The target was a tetratricopeptide repeat protein from Didymodactylos carnosus.

Target sequence: MGELDKAEKYYKRLLSELTVGDSGIADCYIGLGLVHRDKGEYDLALMNYEKALKIELKALPPDHPLLASTYSNIGLLHEATRTWQSALEYHSKAAEIRRKSLPTTHPQLVTTENDIRRVKAQLK

Starting minibinder sequence: PFKKLAKIFKKLAKVIFERFSKIDDKEEAKELIKKFLDANDEIVEKDADEYIEMKENGELSEEEVEDFREFLSAAARVFRILAELKSELNS

This is the structural model for those sequences.
């Protein structure tokens, strides 16, 4: 079984065993989003990311590192679909969180700043 | 049993997150991610099969079912963090 198919089966199995309110549901949706993105199934990837984001916005404080990761995932997906303004908006949300909590040399913040620069170049 | 595993996996997720924030060598990070993914897959599959048999036989209390779901949630967090780091390192 391929690595992506194994990962997809795993996340779907976890979802079938979890119930409303379990903290792992959003994490499973992120995992499925990553699998679908890697398969080039961008509409399915976005649908899963949006499900995860809805749960996380309700459950996590607005400066939580996992929320920054979710915003970054959505931003990268919008880059893949060439929706550059949306990509900029989501990368900016991730950067806002990361700038508050991470030093400027931190790899995650550097990556997010590079993502913003790359997307801005596309908008010109 | 599952409650203890859930605590172990929650701690593992924190350790993985903190450790990767300090790793600068992308190839070392990729190998570490693979080792953690393989280990977590083996652990989760073994315990899931045992749980399914007991659940089908009506052998689990409501508390044990809840403990199992807590364990699965912790495992989902570990796999998500590892998958996101793998994705970032390959970009």
């Amino acid at each position: 079984m391929g690595e992506l198919d194994k990962a997809e089966k795993y996340y779907k199995r976890l979802l079938s065993e979890l119930t409303v309110g379990d903290s792992g549901i959003a994490d499973c949706y992120i995992g499925l989003g990553l699998v679908h993105r890697d398969k080039g199934e961008y509409d399915l990837a976005l649908m899963n990311y949006e499900k995860a984001l809805k749960i996380e916005l309700k459950a996590l404080p607005p400066d939580h590192p996992l929320l920054a990761s979710t915003y970054s995932n959505i931003g990268l997906l919008h880059e893949a679909t060439r929706t550059w303004q949306s990509a900029l908006e989501y990368h900016s949300k991730a950067a806002e969180i990361r700038r508050k909590s991470l030093p400027t040399t931190h790899p995650q913040l550097v990556t997010t700043e590079n993502d913003i620069r790359r997307v801005k170049a596309q908008l010109k | 049993p599952f409650k203890k595993l859930a605590k172990i996996f929650k701690k593992l997720a924190k350790v993985i997150f903190e450790r990767f924030s300090k790793i600068d060598d992308k190839e070392e990070a990729k190998e570490l991610i693979k080792k953690f993914l393989d280990a977590n897959d083996e652990i989760v599959e073994k315990d899931a099969d045992e749980y399914i048999e007991m659940k089908e036989n009506g052998e689990l209390s409501e508390e044990e079912v809840e403990d199992f779901r807590e364990f699965l949630s912790a495992a989902a967090r570990v796999f998500r963090i590892l998958a996101e780091l793998k994705s970032e390192l390959n970009s």

All structures and changes in binding described here were computed predictions, and none was checked by experiment.

## Variant 1: R69N

Binder Arg69, on helix 3, lay against target Leu18, Thr19 and Asp22 and formed a salt bridge with Asp22. With R69N, predicted binding was about the same, and the starting design remained the template for further substitutions. Asn69 hydrogen-bonded to target Thr19 and Asp22, so polar contacts with this loop may have made up for the lost charge pair.

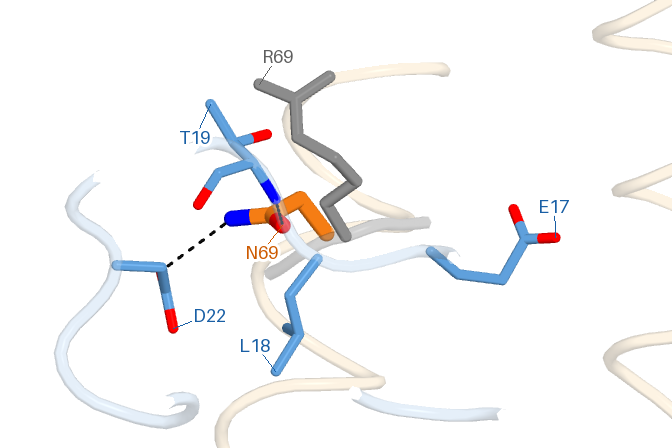
R69N beside target Leu18, Thr19 and Asp22, with the old side chain gray, the new one orange and target residues blue. The close-ups each come from a single predicted structure, whose polar contacts are dashed; the text follows the consensus of the predictions, so the two can differ.

## Variant 2: S73Y+A76I

On binder helix 3, Ser73 hydrogen-bonded to the backbone of target Gly24, and Ala76 rested against the same glycine. The variant was predicted to bind far worse and was dropped. It could not be placed reliably on the target. The close approach to Gly24 probably left too little room for one or both larger side chains.

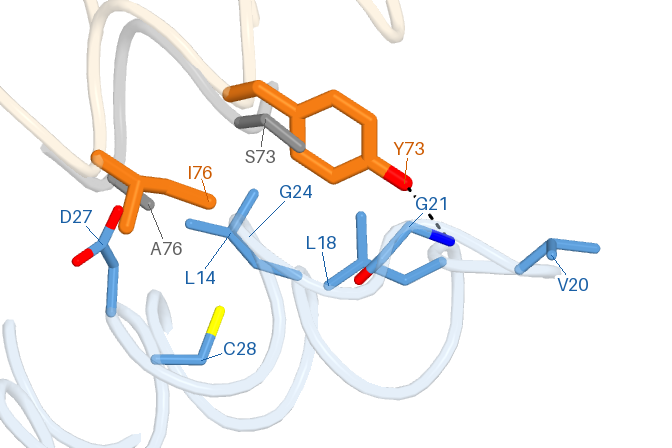
S73Y+A76I near target Leu18, Gly24 and Asp27.

## Variant 3: K86E+E88D

Near the end of binder helix 3, Lys86 formed a salt bridge with target Glu3, while Glu88 only grazed target Arg98 and Gln108. Predicted binding was essentially unchanged, and the template stayed. Neither new residue held a steady contact, suggesting that the bridge to Glu3 contributed little.

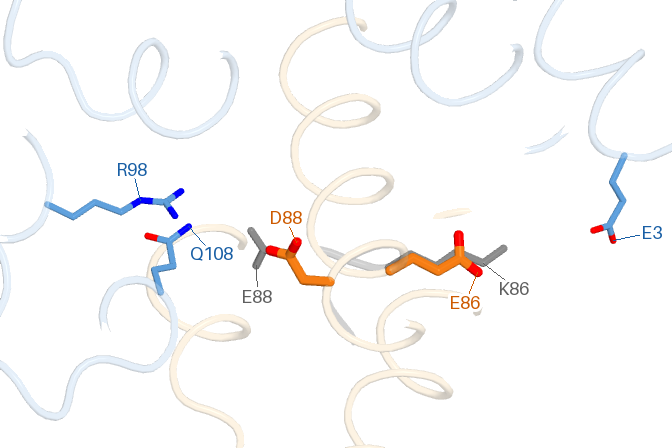
K86E+E88D with target Glu3, Arg98 and Gln108.

## Variant 4: R69Y

An aromatic ring replaced binder Arg69, the partner of Asp22 in the target loop. This variant was predicted to bind worse and was not kept. Tyr69 lay against target Glu17 instead of the loop, and binder Ala76 and Phe79 lost contact with target Gly24 and Tyr11, respectively. Unlike asparagine, tyrosine supplied no polar bond to Asp22, which may explain the difference.

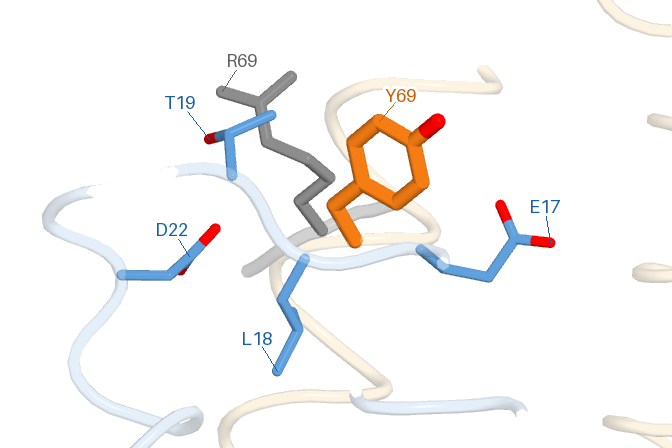
R69Y beside target Glu17, Thr19 and Asp22.

## Variant 5: I52R+E88K

Ile52, on binder helix 2, brushed target Arg13, and binder Glu88 had only marginal contact with target Arg98 and Gln108. The pair was predicted to bind better and became the template. Arg52 formed a salt bridge with target Glu17, a plausible source of the gain, although the substitutions were not tested apart. The improvement came despite like charges meeting: Arg52 sat near target Arg13, and Lys88 near target Arg98.

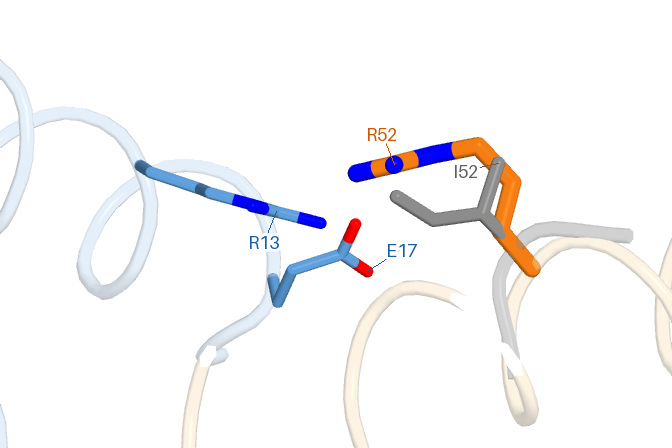
I52R with target Arg13 and Glu17.

## Variant 6: R69L+S87W

Binder Arg69 paired with target Asp22, and Ser87, farther along helix 3, hydrogen-bonded to target Arg37. Predicted binding was far worse, so both substitutions were discarded. Leu69 kept only the contact with target Leu18, while Trp87 met target Leu34 and hydrogen-bonded to Asp38. Losing the polar link to the loop probably hurt, but the bulky tryptophan may also have contributed.

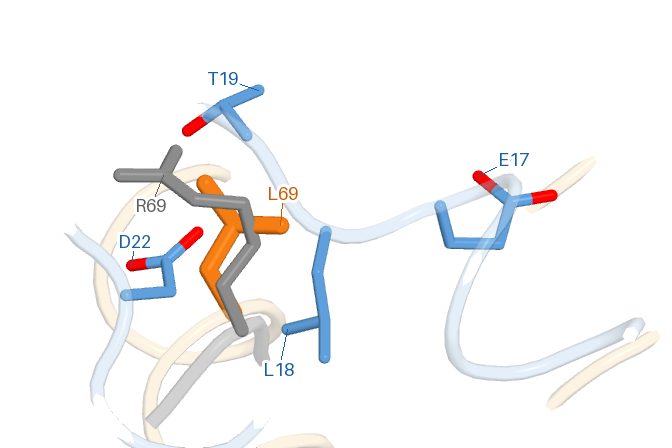
R69L beside target Leu18, Thr19 and Asp22.

## Variant 7: S73T

S73T added a methyl group to the binder serine that bonded to the backbone of target Gly24. The variant was predicted to bind worse and was set aside. Thr73 touched target Ser23 and Gly24 without that hydrogen bond, and binder Arg69 lost its packing against target Leu18 and Asp22. The branched side chain apparently fitted poorly this close to the target backbone.

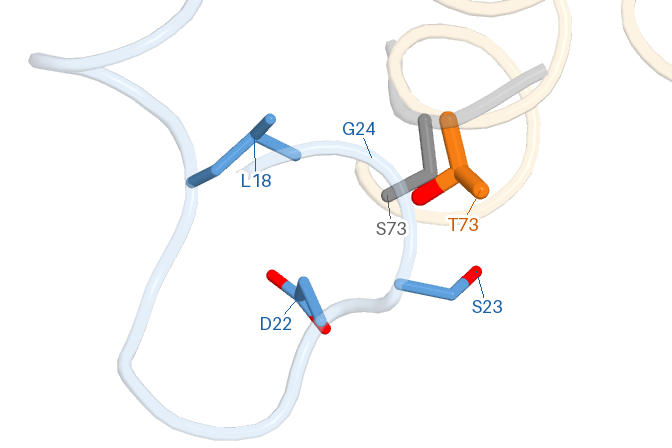
S73T next to target Asp22, Ser23 and Gly24.

## Variant 8: A83I+E84R

On binder helix 3, Ala83 lightly touched target Tyr11 and Leu34, while Glu84 lay against target Ile30 and Leu34 and hydrogen-bonded to Asn73. The prediction was for far worse binding, and the template stayed. Ile83 reached target Leu34, but Arg84 lost the bond to Asn73, and binder Arg80 lost its salt bridge with target Glu56. Added bulk, charge reversal or both may have unsettled this polar network.

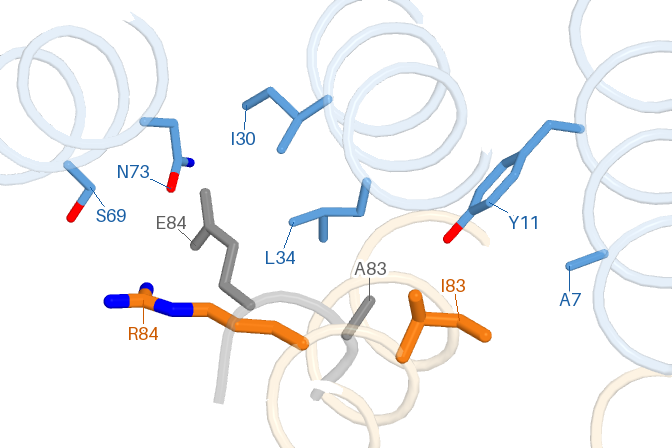
A83I+E84R among target Tyr11, Ile30, Leu34 and Asn73.

## Variant 9: R77Q+R80H

Arg77 and Arg80, on binder helix 3, both formed salt bridges with target Asp27. Arg80 also paired with target Glu56 and hydrogen-bonded to Thr70 and the Leu66 backbone. The variant was predicted to bind far worse and was rejected. No dependable bound arrangement emerged. Glutamine and histidine, shorter and largely uncharged, probably could not satisfy this acidic patch, though their separate effects were unknown.

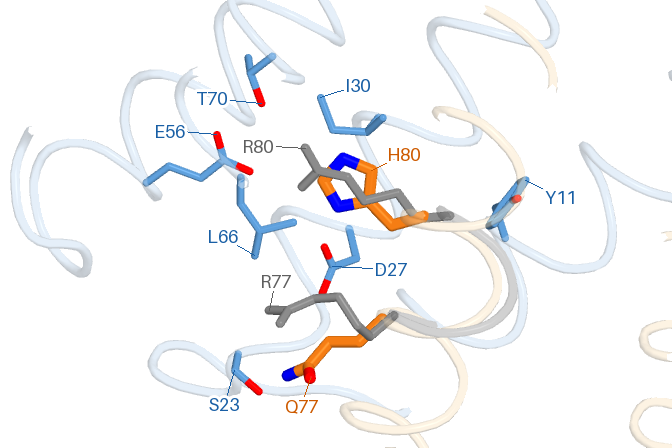
R77Q+R80H laid onto the template's pose, near target Asp27, Glu56, Leu66 and Thr70.

## Variant 10: D41S

Asp41, on binder helix 2, formed a salt bridge with target Lys6. With serine there, the design was predicted to bind better, and it became the template. Ser41 rested against target Tyr10, as did binder Glu45. Binder Lys34 reached target Glu3, and the backbone of binder Ala48 hydrogen-bonded to target Arg13. A neutral residue may have let helix 2 settle more favorably, outweighing the lost bridge.

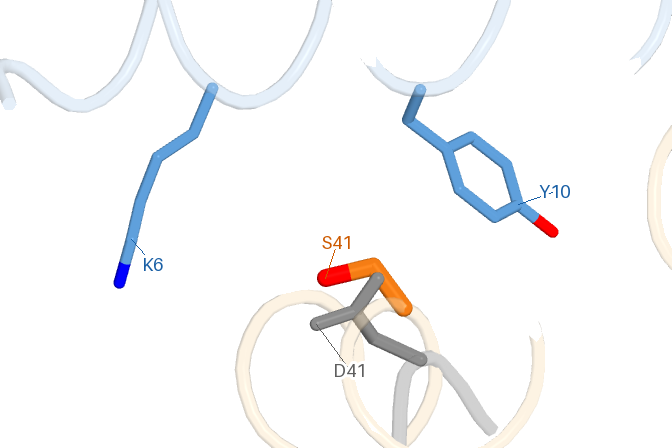
D41S with target Lys6 and Tyr10.

## Variant 11: S41M

Binder Ser41, now against target Tyr10, was exchanged for the longer methionine. Predicted binding stayed about level, so serine was retained. Met41 touched target Ala7 as well as Tyr10, suggesting that the site had room for a flexible side chain but gained little from extra nonpolar surface.

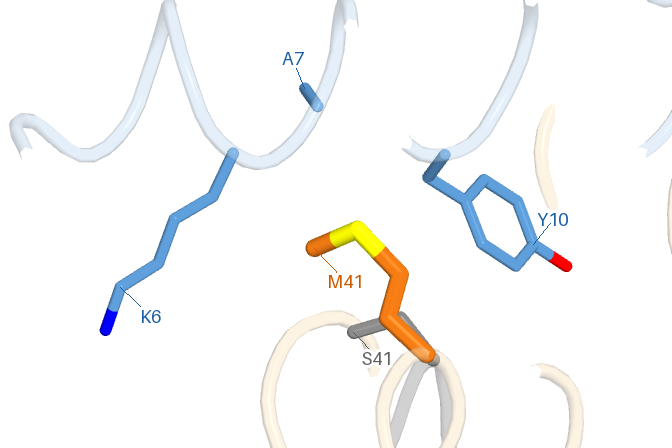
S41M near target Lys6, Ala7 and Tyr10.

## Variant 12: S41I+E84K

Binder Ser41 contacted target Tyr10, while binder Glu84 touched target Ile30 and hydrogen-bonded to Asn73. This combination was predicted to bind far worse and was dropped. Ile41 still met Tyr10, but Lys84 only skimmed target Ser69, and the bond from binder Ala48 to target Arg13 disappeared. As in variant 8, a positive residue at position 84 was a plausible cause, though the branched isoleucine could also have disturbed helix 2.

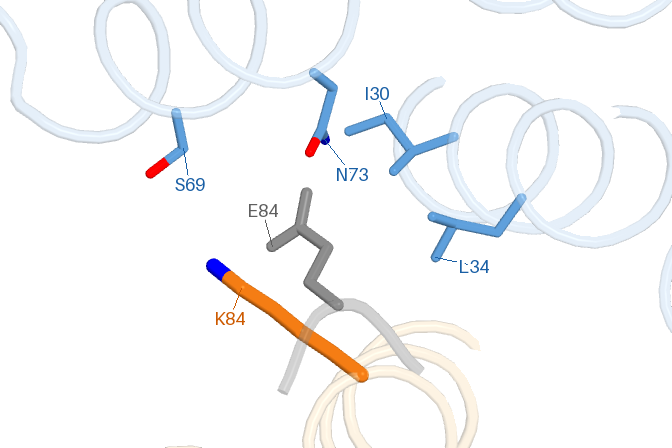
E84K near target Ile30, Ser69 and Asn73.

## Variant 13: R69V+R77M

Binder Arg69 and Arg77 formed salt bridges with target Asp22 and Asp27, respectively. With both made nonpolar, predicted binding was far worse, and the template was unchanged. The complex was too uncertain for contacts to be assigned. Removing partners for both aspartates was the likely problem, but the loss could not be divided between the substitutions.

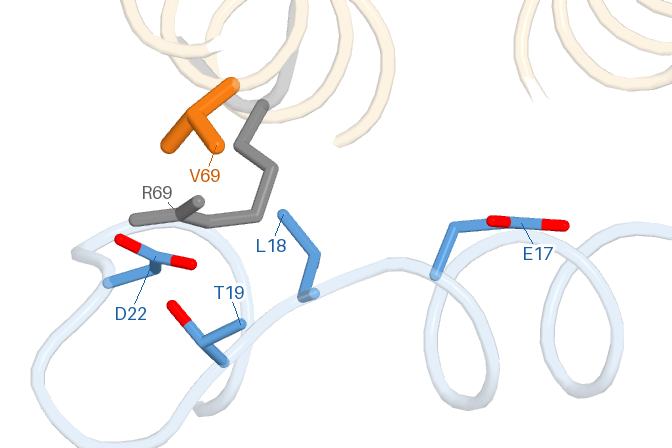
R69V beside target Leu18, Thr19 and Asp22.

## Variant 14: E45L+L72V

Glu45, on binder helix 2, touched target Tyr10, and Leu72, on binder helix 3, sat against target Leu14, Glu17 and Leu18. The variant was predicted to bind better and was adopted as the template. Leu45 contacted both Tyr10 and Arg13 of the target, Val72 kept the same partners as leucine, and binder Phe68 gained contact with target Glu17. Leucine may have suited the tyrosine ring better than glutamate did, or the smaller valine may have eased the fit; neither was tested alone.

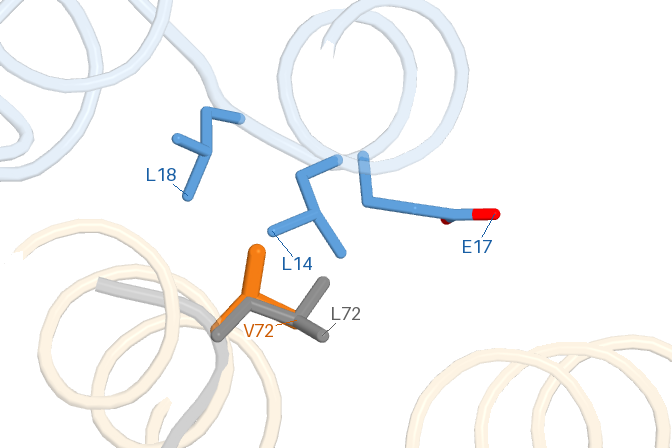
L72V against target Leu14, Glu17 and Leu18.

## Variant 15: F17S+S87Q

Phe17, on binder helix 1, touched target Gln108, and binder Ser87 hydrogen-bonded to target Arg37. The variant was predicted to bind about as well as the template, which was kept. Ser17 had no lasting contact, Gln87 lay against Arg37 without the hydrogen bond, and binder Lys88 lost a salt bridge that it made with target Asp115 in the template. These interactions seemed dispensable.

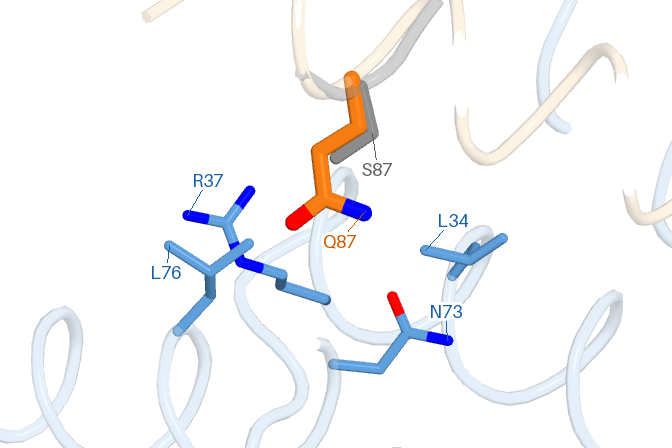
S87Q near target Leu34, Arg37 and Leu76.

## Variant 16: L37I+A83L

Leu37, on binder helix 2, grazed target Tyr10, as binder Ala83 did target Tyr11 and Leu34. Binding was predicted to be worse, and the pair was not carried forward. Ile37 made no steady contact, while Leu83 pressed against Tyr11. Binder Phe79 and Glu84 lost their packing with target Leu14 and Ile30, respectively. Together with variant 8, this hinted that bulk at position 83 displaced its neighbors, although neither variant isolated it.

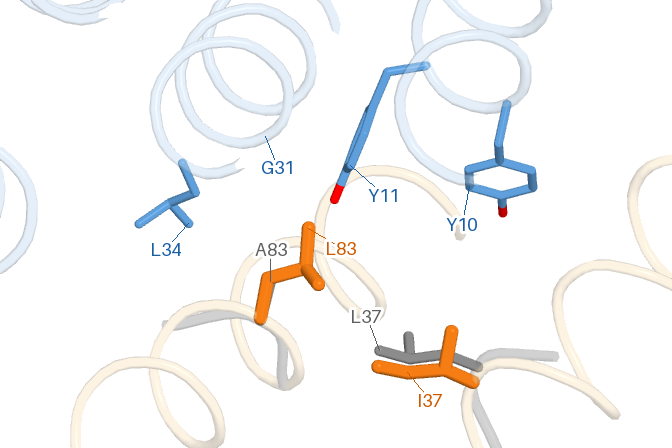
L37I+A83L with target Tyr10, Tyr11 and Leu34.

## Variant 17: D49P+S73A

Asp49, on binder helix 2, formed a salt bridge with target Arg13, and binder Ser73 bonded to the backbone of target Gly24. The variant was predicted to bind far worse and was discarded. Pro49 and Ala73 made only faint contacts, and both polar interactions vanished. Proline may also have distorted helix 2, consistent with binder Leu45 losing contact with target Arg13. Either substitution could have driven the decline.

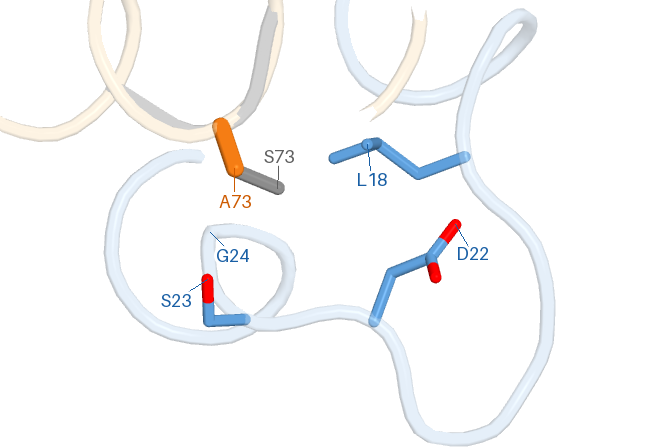
S73A next to target Leu18, Ser23 and Gly24.

## Final design and target preferences

The best design was variant 14, carrying D41S+E45L+I52R+L72V+E88K. It was predicted to bind far better than the starting design, with a confidently modelled interface.

Final sequence: PFKKLAKIFKKLAKVIFERFSKIDDKEEAKELIKKFLDANSEIVLKDADEYREMKENGELSEEEVEDFREFVSAAARVFRILAELKSKLNS

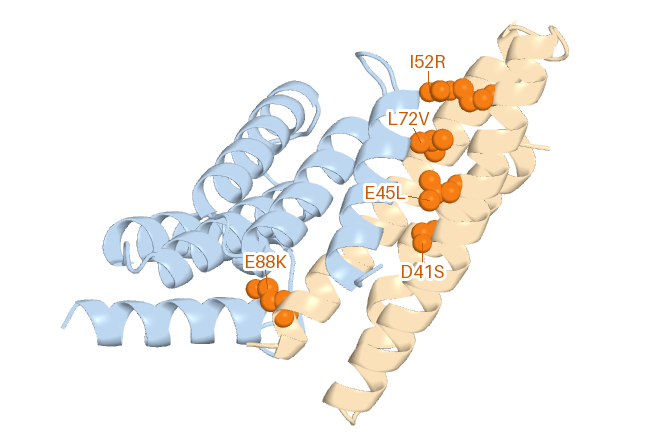
The final complex, with the target pale blue, the binder pale orange and side chains that differ from the start as orange spheres.

The predictions favored a binder anchored by helix 3. Arg77 and Arg80 served the acidic patch around target Asp27 and Glu56, Glu84 bonded to target Asn73, and position 69 suited a polar partner for target Asp22, either arginine or asparagine. The small binder residues Ser73 and Ala76 fitted against target Gly24, while Val72 and Phe79 covered the surface formed by target Tyr10, Tyr11, Leu14 and Leu18. On binder helix 2, the favored arrangement placed neutral Ser41 and Leu45 against target Tyr10, with Asp49 and Arg52 opposite target Arg13 and Glu17. Binder positions 17, 86 and 88 appeared more forgiving.

The predictions argued directly against tyrosine at binder position 69 and threonine at 73. On the less certain evidence of paired substitutions, they also favored avoiding aliphatic residues at 69, loss of the serine at 73, bulk at 76 or 83, loss of the arginines at 77 and 80, positive charge at 84, tryptophan at 87 and proline within helix 2.